A nanobody against an SCP2 sterol-binding domain protein

A phenylalanine at the end of a helix, with aspartates close by on either side, marked the site in this study. The target was an SCP2 sterol-binding domain-containing protein from Bacillota, and the binder was a nanobody of 124 residues. Every structure here was computed, and the effect of each change was inferred from the predicted interface, with nothing measured.

The target sequence was: MATAEELREALEDFVFRYREEPRLKVMNRDWDRVLHVAPTDLPEGHFTLRVKDGDVFLEDGAPENPDMVLRATSDLLTDLFFGDISPTEPYMKGDLRIEASEEDTMRLDVITLMIWGE

The starting nanobody was: QVQLVESGGGLVQAGGSLTLSCVASGRTFSLYAMGWFRQAPGKEREFVAAIRWFGGKTNYADSVKGRFTISRDDAKNTVYLQMNSLKPEETAVYYCAAYKGSRYLGLPEKYAYWGQGTQVTVSS

Backbone model:
Amino acid sequence: MATAEELREALEDFVFRYREEPRLKVMNRDWDRVLHVAPTDLPEGHFTLRVKDGDVFLEDGAPENPDMVLRATSDLLTDLFFGDISPTEPYMKGDLRIEASEEDTMRLDVITLMIWGE
Amino acid sequence: QVQLVESGGGLVQAGGSLTLSCVASGRTFSLYAMGWFRQAPGKEREFVAAIRWFGGKTNYADSVKGRFTISRDDAKNTVYLQMNSLKPEETAVYYCAAYKGSRYLGLPEKYAYWGQGTQVTVSS
């Protein structure tokens, strides 16, 4: 089980890596979205990632009207956002639930590949 | 894609000091956690120290805490290991390594890129 501080550190690392990839700013300029990071086992560990004008911002707490929700244990979310595990297997097993449109889910997959792929 | 070259090894008397350097070339140095590992003859490669890219957070093996300091200079694509109060049992080949993640700093299997190593010999 991760702490809220550990999950925050993973999310901050993700935001920085996102910002170090200038192609993401271009790709996502017209893709304004609100993502709820929703640990199933950590009530104080809910966060918001806001995509705006191609940039991404981390905010404390669950958003009121998310476009996308990531549901998993705090430990799995922490590993995912630190880049230590691929989302593919957890998603297929149901350990990671992505509540989003098909198009938005595919966009998230591309973002993950651009940050963590070779 | 990342190439690592260690330097600064050599012979030093017990109680002495050495600074190891690791110069990275290739793509993005600043997005990797950087680690130092060492391997004595006949032993498994063991964790020494690591530094996360974001926030500059450091991890040390218990055996070196207070004596070794890891640092990085992203402008020079260089990681340093300052080793003070060296002991003969710290004689080993020291390896620099790069790890794209950030959570499991002490696990050598997480590190994708490795240098060739630099020999450190501590005499009594």

Residues were numbered sequentially along each chain, without an antibody numbering scheme. That phenylalanine was the target's Phe82, and its acidic neighbours were Asp75, Asp79 and Asp84. Another helical stretch supplied Glu9, Asp13, Phe16, Arg17 and Glu20. The nanobody met this stretch mainly with CDR1 and CDR2, while CDR3 covered the Phe82 region and reached the target's final residue, Glu118. Each trial began from the working design, the best sequence up to that point.

Trial 1. The nanobody received Leu31→Lys in CDR1 and Tyr104→Arg in CDR3, and the predicted result was a gain in binding over the start. Position 31 kept its backbone hydrogen bond to the target's Arg17 but gave up leucine's packing against Arg17 and Glu20. Tyr104 had hydrogen-bonded to the target's Asp79 and rested against Asp79 and Asp84, whereas arginine formed salt bridges with Asp75 and Asp79. Nearby, the binder's Ser102 gained hydrogen bonds to Asp13 and the Phe82 backbone. A positive charge plausibly suited this acidic patch, although neither change was tried alone. Both were carried forward.

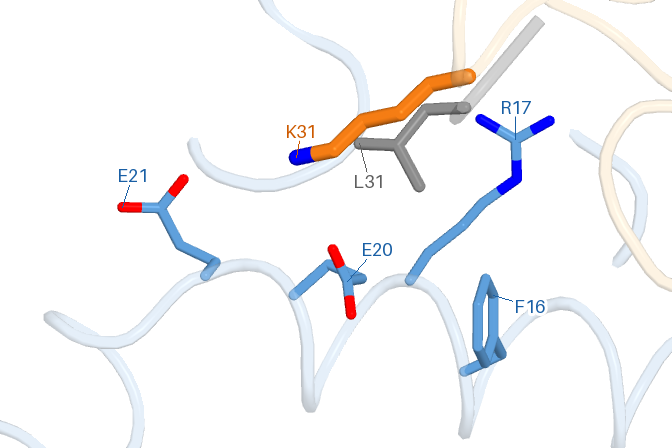
Leu31→Lys is shown with the old side chain in gray, the new one in orange, and the target's Phe16, Arg17, Glu20 and Glu21 in blue. In every panel, a dashed line is a polar contact in that particular model; the text counts only contacts that most of the models share.

Trial 2. According to the model, Ser102→Leu in CDR3 probably impaired recognition of the target. Serine had hydrogen-bonded to the target's Asp13 and Arg17, with backbone bonds to Phe82 and Asp84. Leucine lay against Asp13 and Phe82 but, of those bonds, kept only the one to Asp84. Nonpolar bulk seemed a poor substitute for a small hydroxyl, and serine stayed.

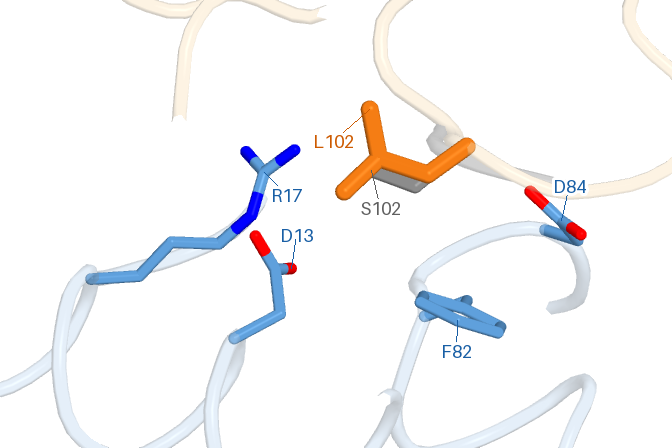
Ser102→Leu is shown with the target's Asp13, Arg17, Phe82 and Asp84.

Trial 3. With Lys110→Val in CDR3, the complex was expected to be less stable. The lysine had only grazed the target's Asp84, and valine made no lasting contact. The binder's Arg104 also lost its salt bridge to Asp75. Removing a positive charge near an acidic surface may have mattered, though so faint a contact explained little. The change was dropped.

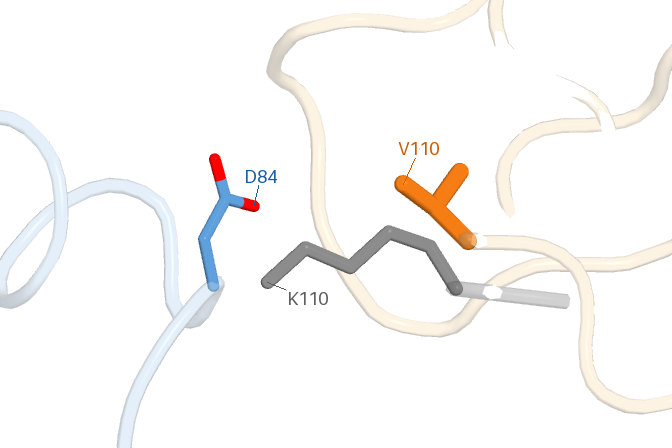
Lys110→Val is shown with the target's Asp84.

Trial 4. Under Trp53→Asn in CDR2 and Ser102→Asn in CDR3, predicted binding was impaired. Tryptophan's broad ring had covered the target's Phe16 and Arg17, and asparagine offered only a hydrogen bond to Arg17. Asn102 retained most of serine's contacts but lost the bond to Arg17. The missing aromatic surface was a plausible cause, but the two effects could not be separated, and neither change was kept.

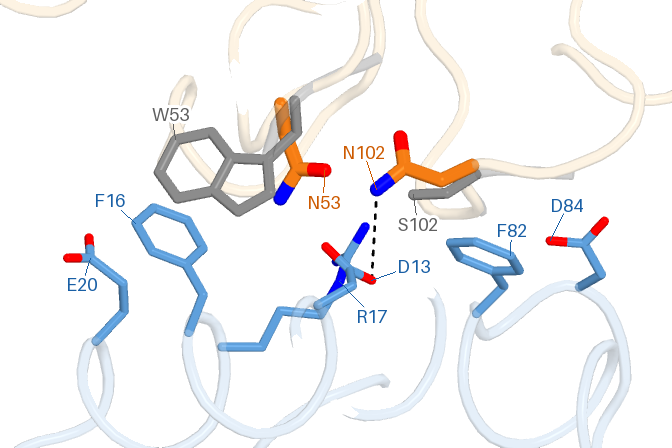
Trp53→Asn and Ser102→Asn are shown with the target's Asp13, Phe16, Arg17, Glu20, Phe82 and Asp84.

Trial 5. Compared with the working design, the binder carrying Tyr32→Phe in CDR1 and Arg52→Lys in CDR2 showed a large loss of predicted affinity. The model could not place this variant reliably. Tyr32 had made no steady contact, while Arg52 had formed a salt bridge with the target's Glu9 and leaned on Phe82. Lysine preserved the charge but perhaps lacked the reach and flat guanidinium group needed to do both. An indirect role for the tyrosine hydroxyl remained possible, and both changes were discarded.

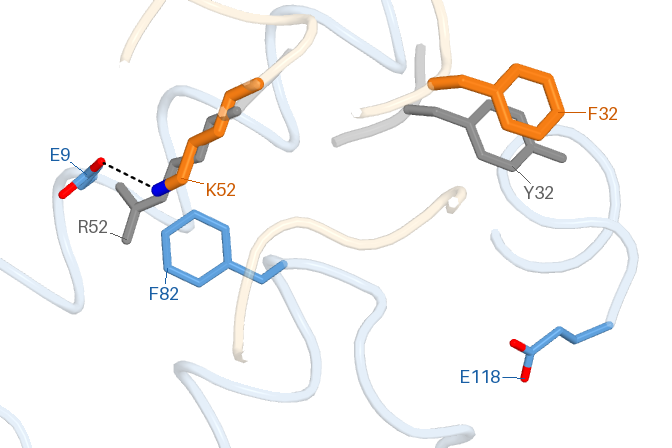
Tyr32→Phe and Arg52→Lys are shown with the target's Glu9, Phe82 and Glu118.

Trial 6. Once Arg103→Phe was introduced in CDR3, the nanobody became a much weaker binder in the prediction. Arginine had formed salt bridges with the target's Asp75 and Asp79, hydrogen-bonded to the Asp75 backbone, and lain along Thr78, Asp79, Phe82 and Asp84. No trustworthy arrangement emerged for the variant. A phenyl ring could supply neither the charge nor the hydrogen bond donors, which probably explained the loss. Arginine was retained.

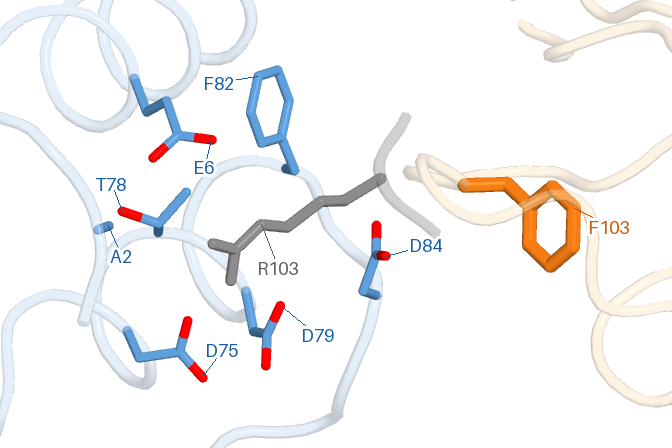
Arg103→Phe, laid onto the earlier design's pose, is shown with target residues including Asp75, Thr78, Asp79 and Phe82.

Trial 7. For Arg103→Tyr, the computed result was a large loss of binding relative to the working design. The position of the nanobody was again uncertain. Tyrosine offered a hydroxyl, but a neutral donor on a rigid ring apparently could not replace a flexible cation beside the target's Asp75 and Asp79. The working design stood.

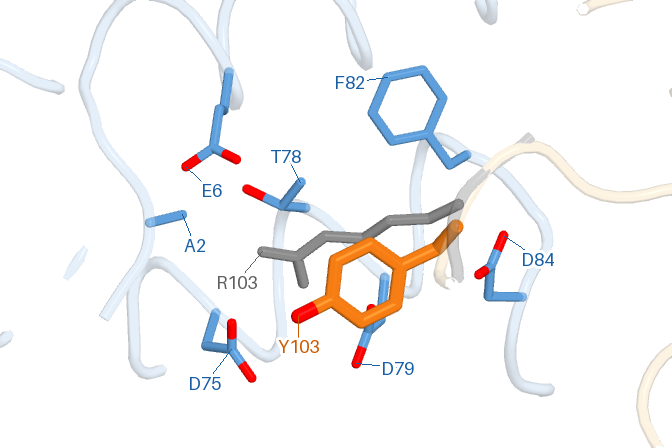
Arg103→Tyr, laid onto the earlier design's pose, is shown with target residues including Asp75, Thr78, Asp79 and Phe82.

Trial 8. The model indicated that Phe54→Tyr in CDR2, together with Arg103→Tyr, probably impaired recognition severely. Phe54 had rested on the target's Glu12, Asp13 and Phe16, and the new contacts could not be read with confidence. Since Arg103→Tyr had already been very costly alone, this pair said little about tyrosine at position 54. Neither change was adopted.

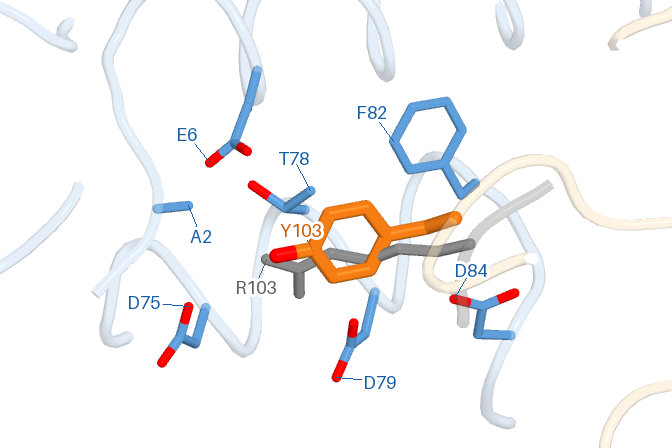
Arg103→Tyr is shown with target residues including Asp75, Asp79, Phe82 and Asp84.

Trial 9. When the binder acquired Ser102→Asp, the complex was predicted to be far less stable, and it had no well-defined geometry. Serine had bonded to the target's Arg17, which might have welcomed an acid, but it had also contacted Asp13 and Asp84. Repulsion from those carboxylates was the likely problem, and serine remained.

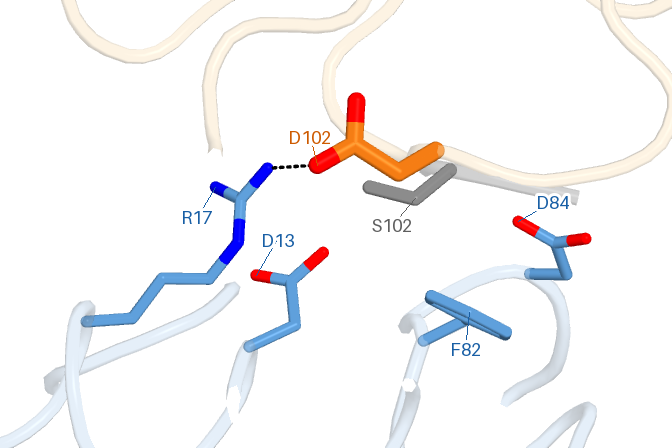
Ser102→Asp is shown with the target's Asp13, Arg17, Phe82 and Asp84.

Trial 10. Modelled binding under Gly101→Leu in CDR3 was greatly impaired. Glycine had only brushed the target's Phe82, Gly83 and Asp84, and the variant could not be positioned with confidence. Such light contacts did not explain the loss by themselves. There may have been no room for a side chain, or the loop may have needed a backbone shape favored by glycine. The change was set aside.

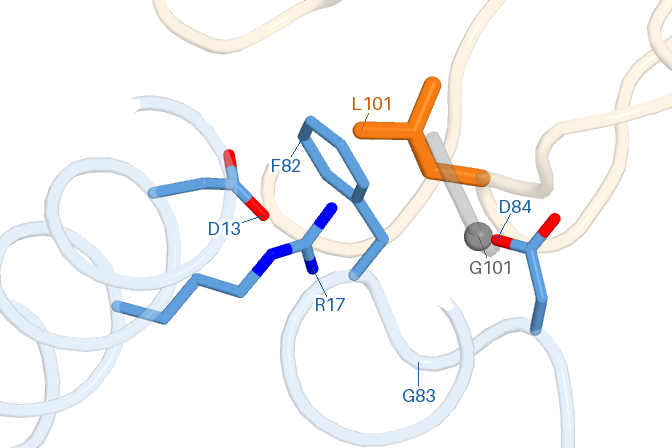
Gly101→Leu, laid onto the earlier design's pose, is shown with the target's Asp13, Arg17, Phe82, Gly83 and Asp84.

Trial 11. Against the working design, the binder carrying Lys57→Ala in CDR2 showed a loss of computed affinity. Lysine had formed a salt bridge with the target's Glu9, and alanine made no consistent contact. A new salt bridge between the binder's Lys110 and the target's Asp84 evidently did not compensate. The charge facing Glu9 seemed useful even with Arg52 also engaging it, and Lys57 stayed.

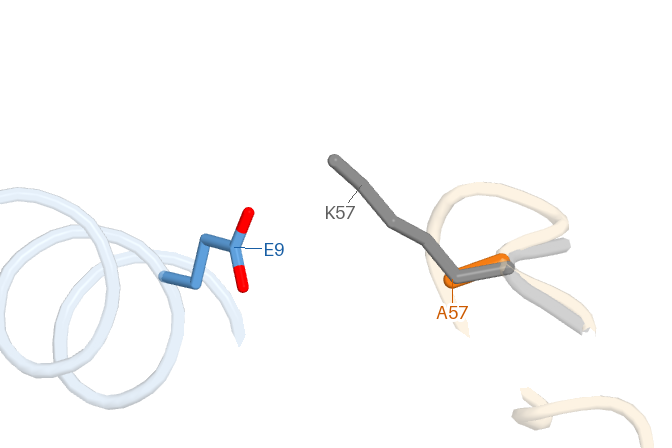
Lys57→Ala is shown with the target's Glu9.

Trial 12. After Ser102→Gly and Arg104→Gly were introduced, the nanobody was predicted to bind much more weakly. The pair removed both the hydroxyl that had engaged the target's Asp13 and Arg17 and the charge that had paired with Asp75 and Asp79. The added glycines may also have loosened CDR3. No dependable complex emerged, the loss could not be assigned to either change, and both were dropped.

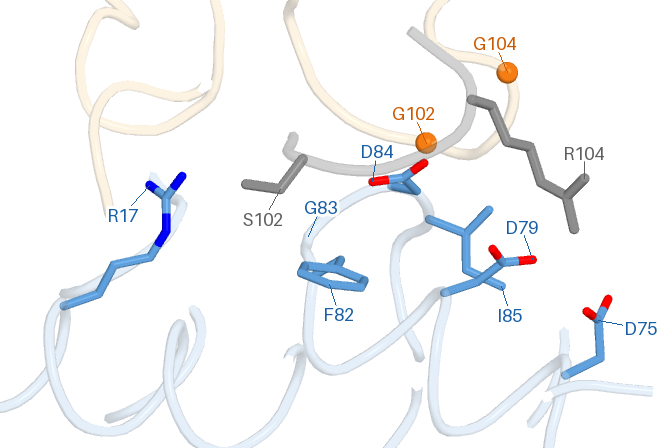
Ser102→Gly and Arg104→Gly, laid onto the earlier design's pose, are shown with target residues including Arg17, Asp75, Asp79 and Phe82.

Trial 13. For the variant with Phe54→His in CDR2 and Tyr99→Asn in CDR3, the prediction was a loss of binding relative to the working design. Where phenylalanine had met the target's Glu12, Asp13 and Phe16, histidine touched Phe82 and hydrogen-bonded to Asp84, suggesting that the nanobody had shifted. Tyr99 had rested against Asp84 and hydrogen-bonded to it, while the shorter asparagine found no regular partner. The pair was not carried forward.

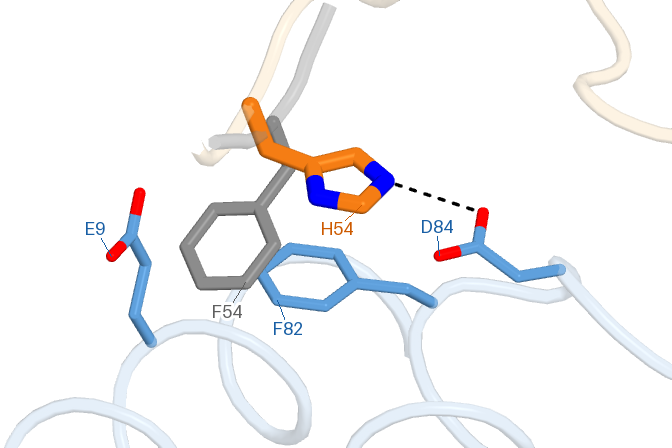
Phe54→His, with the old binder laid onto the new pose, is shown with the target's Glu9, Phe82 and Asp84.

Trial 14. According to the model, Phe54→His alone probably enhanced recognition by a large margin. Histidine stayed against the target's Phe16 and no longer pressed on Glu12 and Asp13. No new contact accounted for the gain, but a smaller, more polar ring may have been easier to accommodate beside those acids. The result also pointed to Tyr99→Asn as the source of the previous loss, at least alongside histidine. His54 joined the working design.

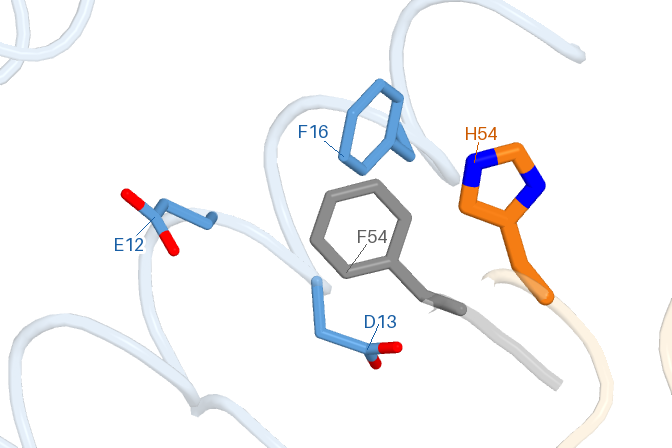
Phe54→His is shown with the target's Glu12, Asp13 and Phe16.

Trial 15. With Tyr99→Leu, the complex was expected to be far less stable. Leucine lost both the hydrogen bond and the packing against the target's Asp84. Along the binder's CDR3, Ser102 lost its bond to Asp13, Arg103 its packing against Asp84, and Arg104 its salt bridge to Asp75. A new contact from the binder's Arg27 to Glu118 did not offset this. Tyrosine appeared to help seat the whole loop, and it was kept.

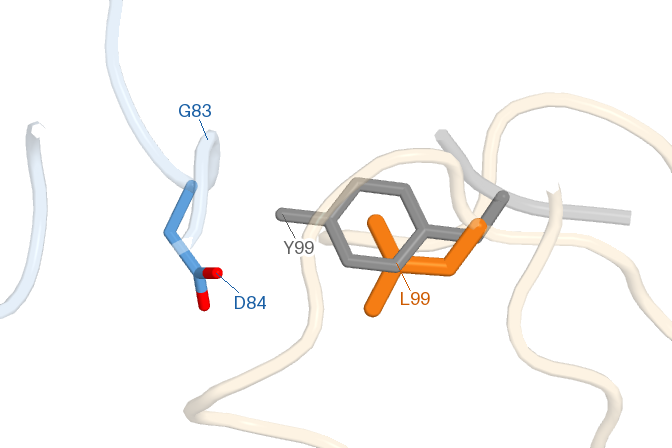
Tyr99→Leu is shown with the target's Gly83 and Asp84.

Trial 16. Under Tyr99→Trp and Ser102→Phe, predicted binding was severely impaired, and the model settled on no reliable placement. Each change removed a hydroxyl and added bulk, the first beside the target's Asp84 and the second beside Asp13 and Arg17. Crowding and lost hydrogen bonds were plausible at either position. Neither change was retained.

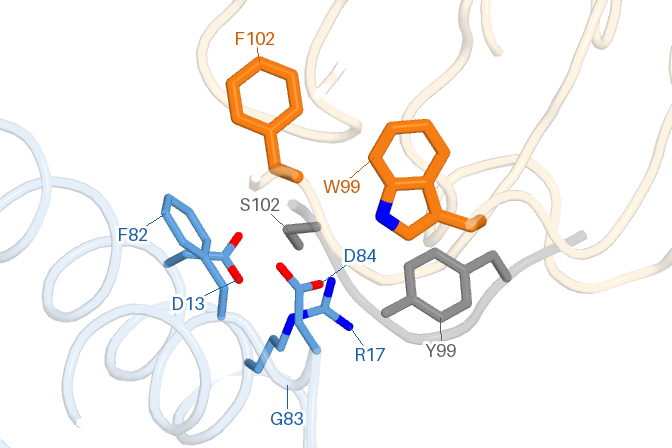
Tyr99→Trp and Ser102→Phe are shown with the target's Asp13, Arg17, Phe82, Gly83 and Asp84.

Trial 17. Compared with the working design, the binder carrying Ser30→Arg in CDR1 showed a gain in predicted affinity. Serine had made no persistent contact, whereas arginine reached the target's Glu20 and formed a salt bridge. The long, positive side chain apparently added an interaction without sacrificing an existing one, and it was carried forward.

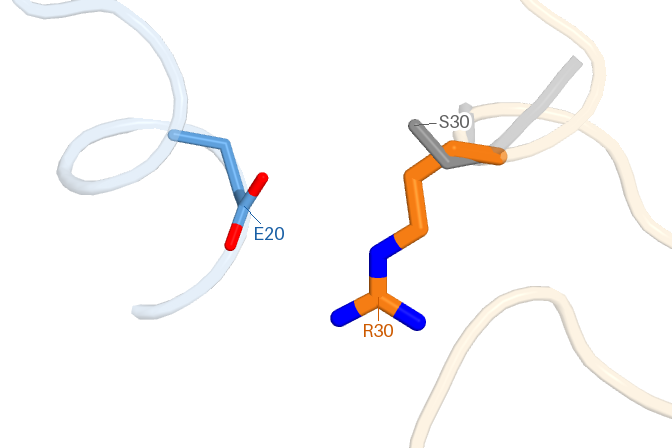
Ser30→Arg is shown with the target's Glu20.

The best design overall combined Ser30→Arg, Leu31→Lys, Phe54→His and Tyr104→Arg, and it was predicted to bind far better than the start. Its interface was modelled with confidence and included a salt bridge from the binder's Lys31 to the target's Glu21.

Its sequence was: QVQLVESGGGLVQAGGSLTLSCVASGRTFRKYAMGWFRQAPGKEREFVAAIRWHGGKTNYADSVKGRFTISRDDAKNTVYLQMNSLKPEETAVYYCAAYKGSRRLGLPEKYAYWGQGTQVTVSS

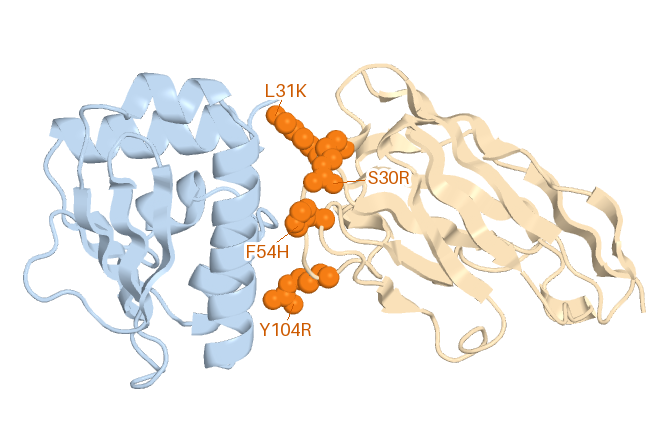
The whole final complex is shown with the target in pale blue, the binder in pale orange, and the side chains that differ from the start as orange spheres.

So what did this target want from a binder? The predictions favored long, positive side chains facing its acids, most clearly Arg103 at the target's Asp75 and Asp79, Lys57 at Glu9, and Arg30 at Glu20. The binder's Arg104, Arg52 and Lys31 fitted that pattern, although they were changed only in pairs. In CDR3, the predictions also favored tyrosine at 99 against the target's Asp84, glycine at 101, a small hydroxyl at 102 between Asp13 and Arg17, and lysine over valine at 110. Beside the target's Phe16, they favored histidine's compact polar ring at 54 and, less certainly, tryptophan's broad surface at 53. The things to avoid, by the same predictions, were aromatic replacements for Arg103, an acid at 102, nonpolar bulk at 101 or 102, and side chains at 99 that gave up the hold on the target's Asp84.